The target is Na(+)-translocating NADH-quinone reductase subunit F.

Target sequence: MSKALTKQELHNLAMNHVGKELEQRGFEFIAINSQLGRHPQFVCIDKNAQYFFVLVKAVLLPENPNNYDIVWMETFKNHAKSKNAKVLYAGVGLGNPNGEELPIMLNEDYLIEYNGIQIIETHLN

Starting nanobody, numbered sequentially and not by an antibody scheme: QLQLVESGGGLVQAGGSMRLSCAASRNIESDWVGWHRQAPGKQRELVAKIVGLSTDYADSVKGRFTISRDNTKNTVYLQMNSLKVEDTAVYYCAAFDRRAMDLYWGQGTQVTVSS

Backbone model:
Amino acid sequence: MSKALTKQELHNLAMNHVGKELEQRGFEFIAINSQLGRHPQFVCIDKNAQYFFVLVKAVLLPENPNNYDIVWMETFKNHAKSKNAKVLYAGVGLGNPNGEELPIMLNEDYLIEYNGIQIIETHLN
Amino acid sequence: QLQLVESGGGLVQAGGSMRLSCAASRNIESDWVGWHRQAPGKQRELVAKIVGLSTDYADSVKGRFTISRDNTKNTVYLQMNSLKVEDTAVYYCAAFDRRAMDLYWGQGTQVTVSS
């Protein structure tokens, strides 16, 4: 019998999607950590020697994947700045195609709402 | 908390050689380590990196600089040969601590190449 994906498995799905986009954009991965509750999820460097701390959040639709804790994010931005790093945020919405109330099932199709990676600006946020 | 201390900088004639050291407070054998430099009025740039057995270099230093690691001393080196005046900068090492999931920087060491 099929089983509902755990929170960790949903997070892993989101990280896979974001990781592919980071690779396609030409980022070099320095570190990857998929464990729930650990931040950042990716550490990258671009060809201009700019370091990025990448935050990935998986949510169950219809929750808005672009929502994040503004207070926490401000603290994280300040930390990244102290390390000469910029912050990228990627929210990934996941859902069951057959209904919002249904869980996402292992080895079954799922919906994705993903609007790409966002730069979190230091001065404007 | 990982600590990094650079040493080995100083004054050197153009065409000369110099070796920088980045001493770490613990084993960094598996960590990503990079040497950066910042010349006056310029942005900091990555000149060399090492992770595991893999090394890479900026085009401006390729063939002249060599990054290496001595894991028994927890130290990463930057051997700089055929130095040019444009290599004048403060050199910094950075390492990524995978347990903390964070970057750590040294204080920097000045390299001055005179013509």

Every structure and every verdict on binding here comes from computation, not from measurement.

What happens when the binder's CDR1 loses a small side chain through S30→G? Predicted affinity rises, and this variant becomes the incumbent, the design on which further changes are made. Neither serine nor glycine keeps a steady hold on the target, but elsewhere binder W32 now rests against target I45, and binder W105 against target K83. Glycine may let the loop settle differently, which would make its effect indirect.

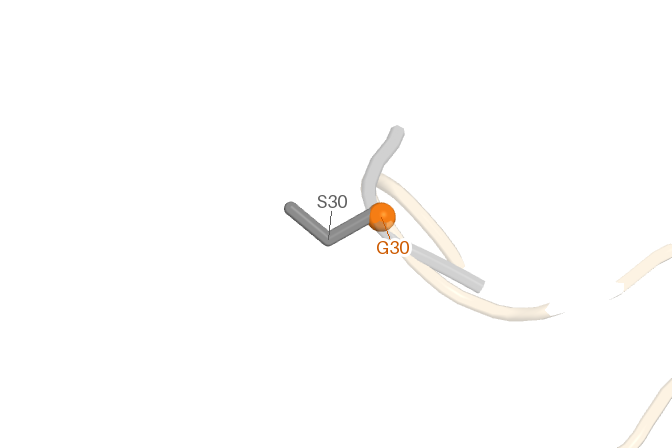
S30→G, with the old side chain in gray and the new residue in orange; target residues, blue in these close-ups, are too distant to appear here. Throughout, dashed lines are the polar contacts of just the one model drawn; the description keeps to bonds found in a majority of the models.

Can a polar side chain stand in for the CDR1 tryptophan, as in W32→Q? The variant ranks far lower, so tryptophan stays. Its rings lie against target I30, I45 and Y51, whereas with glutamine the model cannot place the binder with confidence. Glutamine probably offers too little nonpolar surface to cover this patch.

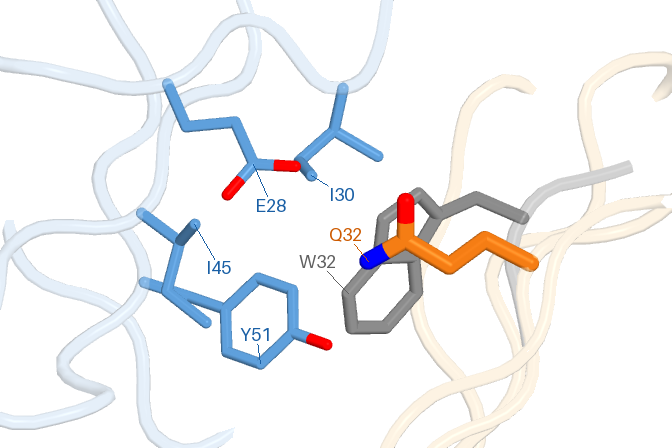
W32→Q beside target E28, I30, I45 and Y51.

What about a pair of CDR2 changes, L53→T and D56→G? Predicted binding is essentially unchanged, and the pair is not kept. Neither binder position makes lasting contact with the target before or after, which may be why the loss of a leucine and a charge matters so little.

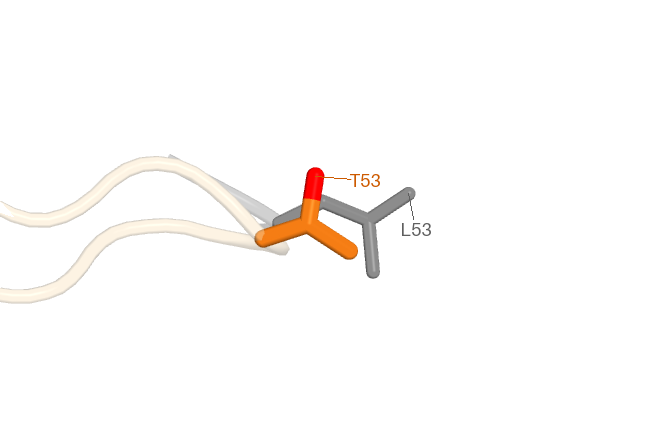
L53→T, with no target residue near enough to be drawn.

How does the binder respond to L103→D in CDR3? Predicted affinity falls sharply, and the incumbent stands. The leucine nestles against target Y51 and F53 while its backbone hydrogen-bonds to target K83; the aspartate variant has no reliable bound arrangement. Burying a carboxylate against aromatic rings means stripping away its water, a likely source of the penalty.

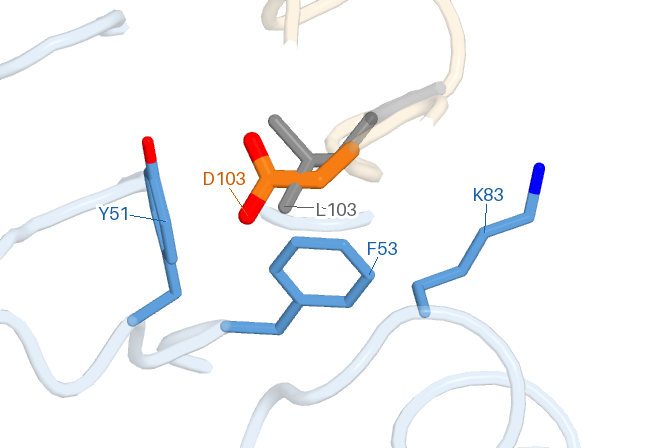
L103→D, laid onto the earlier design's pose, with target Y51, F53 and K83.

Does it matter if CDR2 takes V51→L together with D56→G? This round ranks about level with the incumbent, and neither change is carried forward. Binder V51 has no steady partner, and the longer leucine only grazes target I30. Binder position 56 remains out of contact, so the interface gains very little.

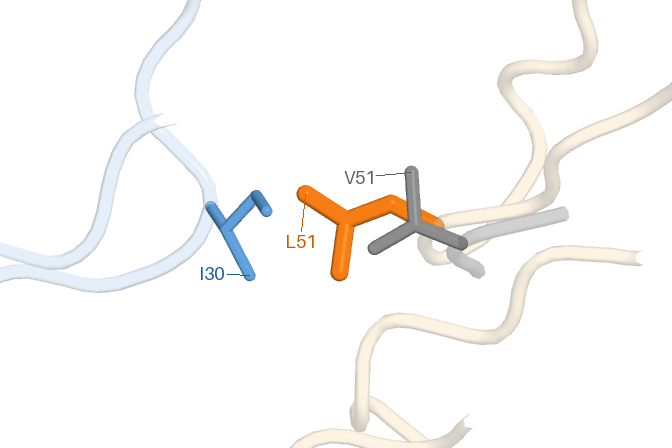
The binder's V51→L near target I30.

Suppose two CDR3 alanines become larger and polar, through A94→E and A100→Q? By the model, the variant is much less likely to bind, and both alanines remain. Binder A94 just brushes target Y51, A100 has no regular contact, and after the changes no dependable complex is predicted. A charged glutamate crowding target Y51 is a plausible cause, although this round cannot separate the two changes.

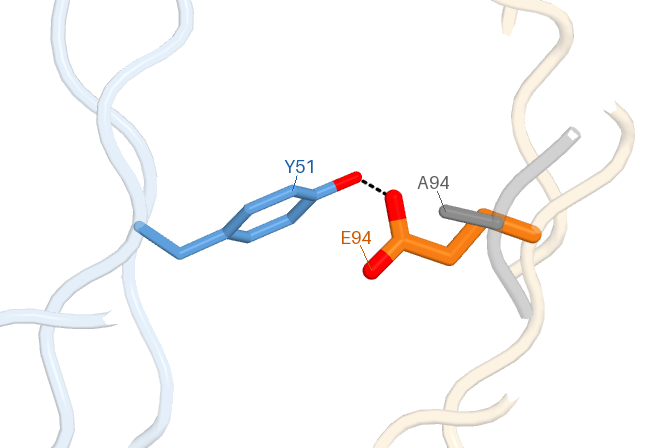
A94→E next to target Y51.

What follows when two aromatic side chains shrink, W32→F in CDR1 and F96→I in CDR3? Predicted binding is improved, and both changes enter the incumbent. Binder F32 keeps target I30 and Y51 but lets go of I45. Binder I96 keeps target I30 and V43, trading A31 for Y51.

Nearby, binder M101 gains packing against target I32, P40 and F42, while binder D102 loses its packing against target K83, and binder W105 against K83 and N84. Less bulk may let CDR3 seat itself differently, but this round alone cannot credit either change.

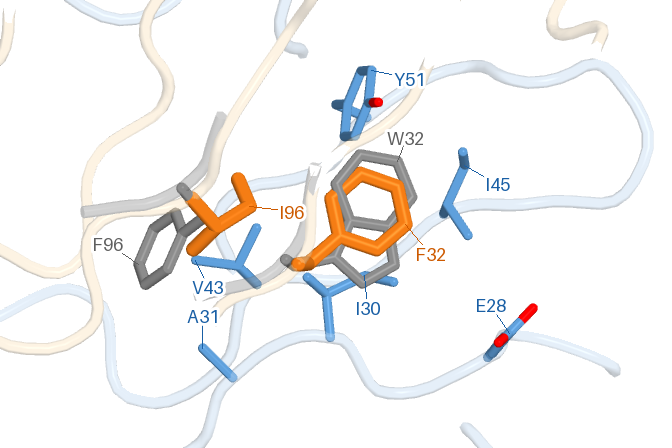
F96→I and W32→F among target E28, I30, A31, V43, I45 and Y51.

And if tryptophan returns by itself, with F32→W? The ranking hardly moves, so F32 is retained. Either ring lies against target I30 and Y51. Since the two are about equivalent when the binder carries I96, the previous gain probably came mostly from F96→I.

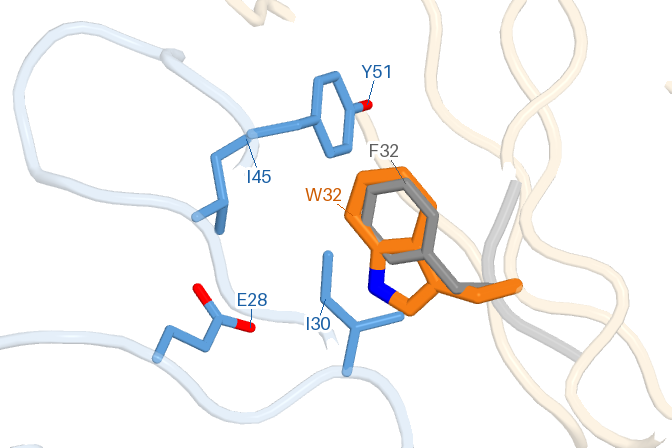
F32→W with target E28, I30, I45 and Y51.

What does removing a CDR3 charge through D102→T do? Predicted binding is greatly reduced, and aspartate keeps its place. Binder D102 forms a hydrogen bond with target H79 and a salt bridge with target K83. Threonine preserves the hydrogen bond but cannot pair with the lysine's charge, and binder I96 also slips off target Y51. The lost salt bridge is the likeliest explanation, suggesting that polarity alone is not enough here.

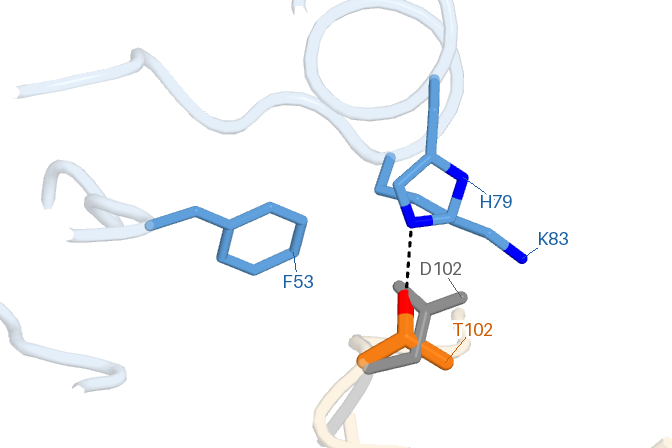
D102→T facing target F53, H79 and K83.

How does adding a charge to the same loop, with Y104→D, compare? Predicted affinity holds about steady, and the change is left behind. The tyrosine only skims target K83, whereas aspartate forms a salt bridge with it. Binder A94 and M101 gain contact with target Y51 and V43, respectively, but binder R99 loses a backbone hydrogen bond to target R38. These shifts may cancel, or a lysine already paired with binder D102 may have little to give another acid.

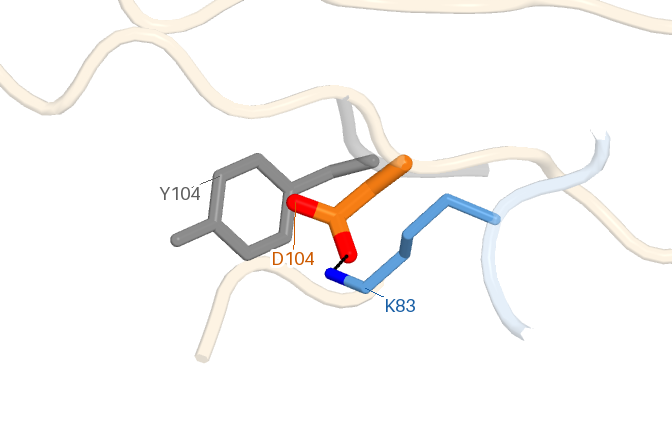
Y104→D alongside target K83.

What comes of changing the CDR3 neighbors together, L103→K and Y104→W? The design ranks far below the incumbent and is set aside. Binder L103 sits against target Y51, F53 and K83, with Y104 at the fringe of K83, and the variant yields no trustworthy placement. Given the result for L103→D, a charge at position 103 is the natural suspect, though the tryptophan could contribute.

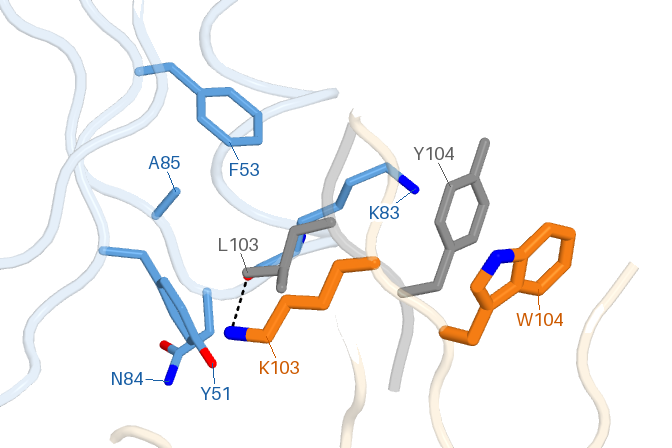
L103→K and Y104→W with target Y51, F53, K83, N84 and A85.

Does A100→D, also in CDR3, shift the prediction? The variant is about as likely to bind as before, by the model, and alanine stays. Both side chains make only glancing contact with target R38 and H39, so the acid finds no salt bridge despite the nearby arginine. Elsewhere, binder framework residue L46 meets target A49, while binder I96 parts from target Y51.

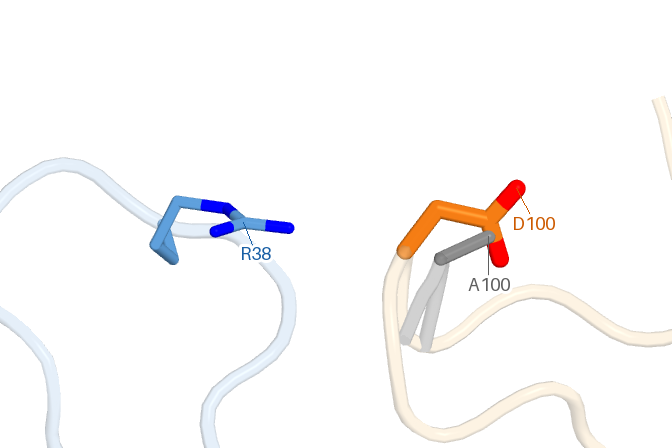
A100→D near target R38.

What is the effect of trimming one carbon from CDR3 with I96→V? Predicted affinity rises, and valine joins the incumbent. It holds on to target I30 and V43 and gives up isoleucine's contact with target Y51. The contacts alone do not explain the gain. The progression from phenylalanine through isoleucine to valine does suggest that a compact nonpolar side chain fits most easily against these target strands.

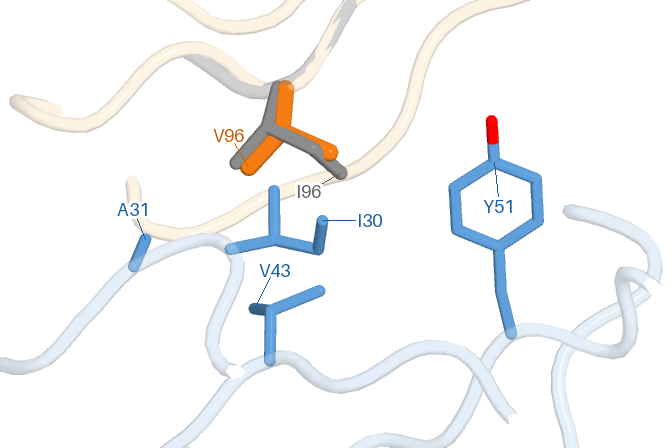
I96→V with target I30, A31, V43 and Y51.

How does a branched aliphatic side chain fare in CDR1, with F32→I? It ranks lower, leaving phenylalanine in place. Isoleucine still reaches target I30 but no longer Y51, and binder D56 now sits close to the like-charged target E28. An aromatic ring seems better able to span I30 and Y51, and repulsion between the acids may add to the cost.

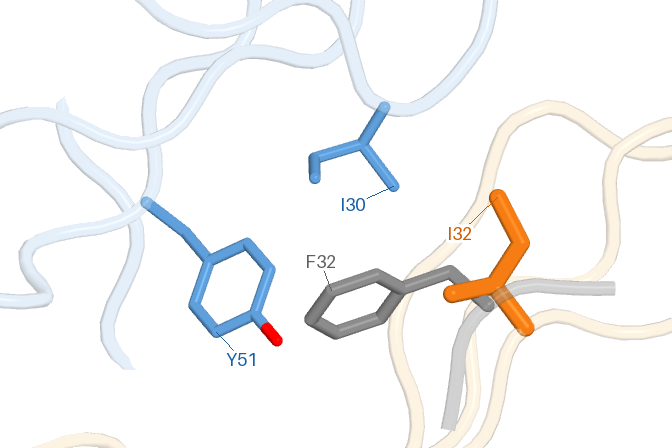
The binder's F32→I beside target I30 and Y51.

What if one hydrophobic CDR3 residue replaces another, M101→L? Predicted binding is reduced, so methionine is kept. It lies across target A31, I32, N33, P40 and F42; leucine touches all of these and V43 as well. Lost contacts therefore cannot account for the drop. Perhaps the flexible, unbranched methionine follows this surface with less strain.

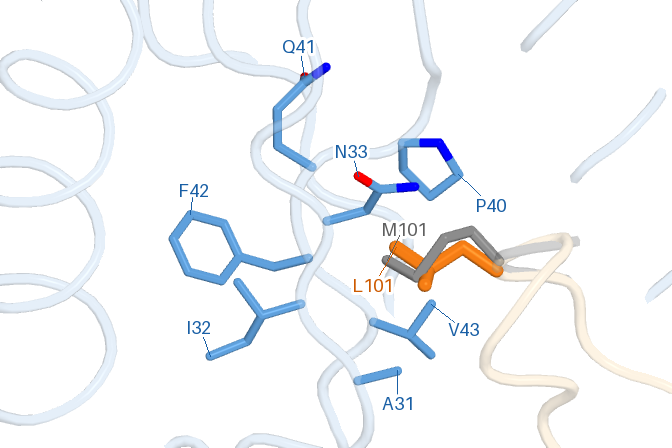
M101→L among target A31, I32, N33, P40, Q41, F42 and V43.

Where does F32→L in CDR1, combined with V96→T in CDR3, leave the design? Predicted affinity falls steeply, and neither change is adopted. Leucine, like isoleucine before it, retains target I30 and loses Y51. Threonine meets target I30 and V43 just as valine does, but brings a hydroxyl to those nonpolar side chains. Both the missing ring and the added polarity could hurt, and their shares are unknown.

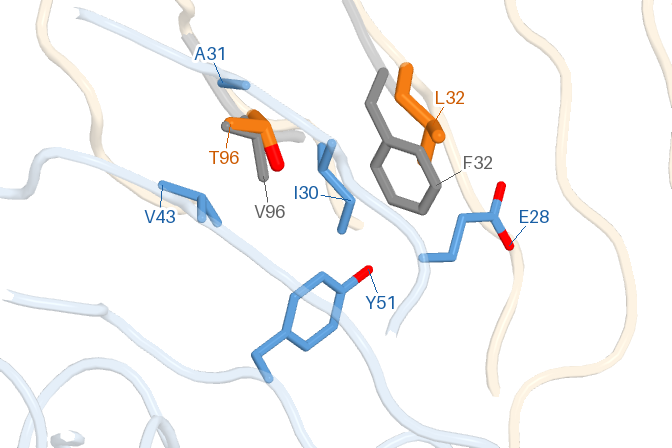
V96→T and F32→L with target E28, I30, A31, V43 and Y51.

How does L103→D behave now that the binder carries F32 and V96? It again ranks far lower, and the incumbent is unaltered. Leucine's packing against target Y51, F53 and K83, with its backbone hydrogen bond to K83, gives way to a complex the model cannot settle. The same outcome in two backgrounds strengthens the inference that this site needs a nonpolar residue.

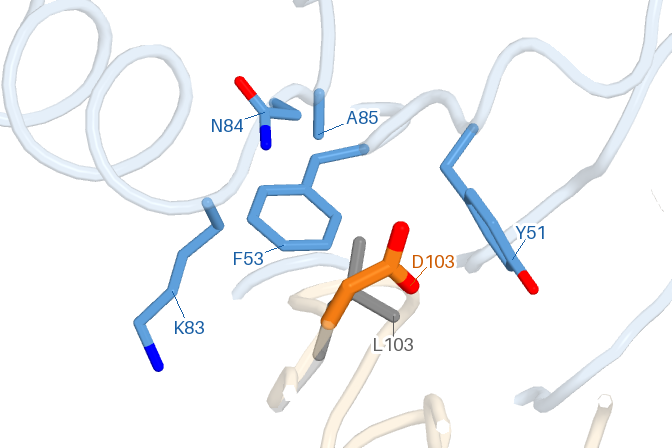
L103→D, superimposed on the earlier design's pose, with target Y51, F53, K83, N84 and A85.

What results from F32→Y in CDR1 along with A100→V in CDR3? Predicted binding is about the same, and the pair is not taken up. Tyrosine preserves the ring contacts with target I30 and Y51 and adds a hydrogen bond to Y51, while valine, like alanine, scarcely reaches target H39. A new hydrogen bond often just replaces one made with water, which may be why no benefit shows.

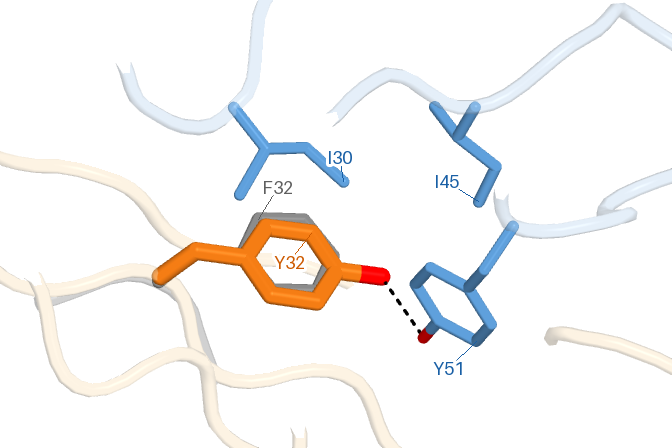
F32→Y against target I30, I45 and Y51.

The best design overall carries S30→G, W32→F and F96→V, the last reached by way of isoleucine. It ranks far higher than the start, and its interface is predicted with confidence.

Final sequence: QLQLVESGGGLVQAGGSMRLSCAASRNIEGDFVGWHRQAPGKQRELVAKIVGLSTDYADSVKGRFTISRDNTKNTVYLQMNSLKVEDTAVYYCAAVDRRAMDLYWGQGTQVTVSS

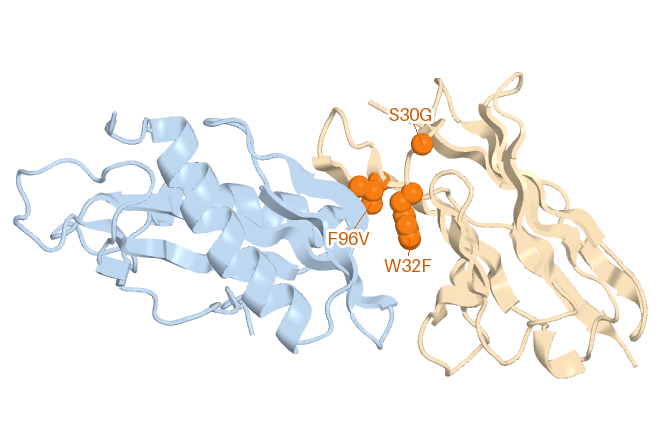
The whole final complex, with the target in pale blue, the binder in pale orange and the side chains that differ from the start as orange spheres.

The predictions favor a binder that covers the target's strand residues I30, V43, Y51 and F53 with nonpolar side chains of suitable shape. Binder position 32 does best with an aromatic ring, and phenylalanine, tryptophan and tyrosine appear to serve about equally. Position 96 prefers compact valine, and position 101 prefers methionine to leucine. Leucine suits position 103, against target Y51 and F53. Glycine is favored over serine at binder position 30, apparently indirectly.

Around this core, the predictions favor an acid at binder position 102, where aspartate engages target H79 and K83 on a helix. In the final model, binder K49 also forms a salt bridge with target E28. The binder's framework residues H36 and W105 both lean on target Y51, with H36 hydrogen-bonded to that tyrosine and W105 to the backbone of target K83. No round varies K49, H36 or W105, so their importance is inferred from the structure alone.

By these predictions, the things to avoid are a charge at binder position 103, a non-aromatic residue at 32 and loss of the charge at 102. Glutamate at 94 and threonine at 96 are also suspect, though each appears only alongside another change. The substitutions tried at binder positions 51, 53, 56, 100 and 104 bring no predicted gain, even where they add a contact, so the fit of the central side chains deserves attention first.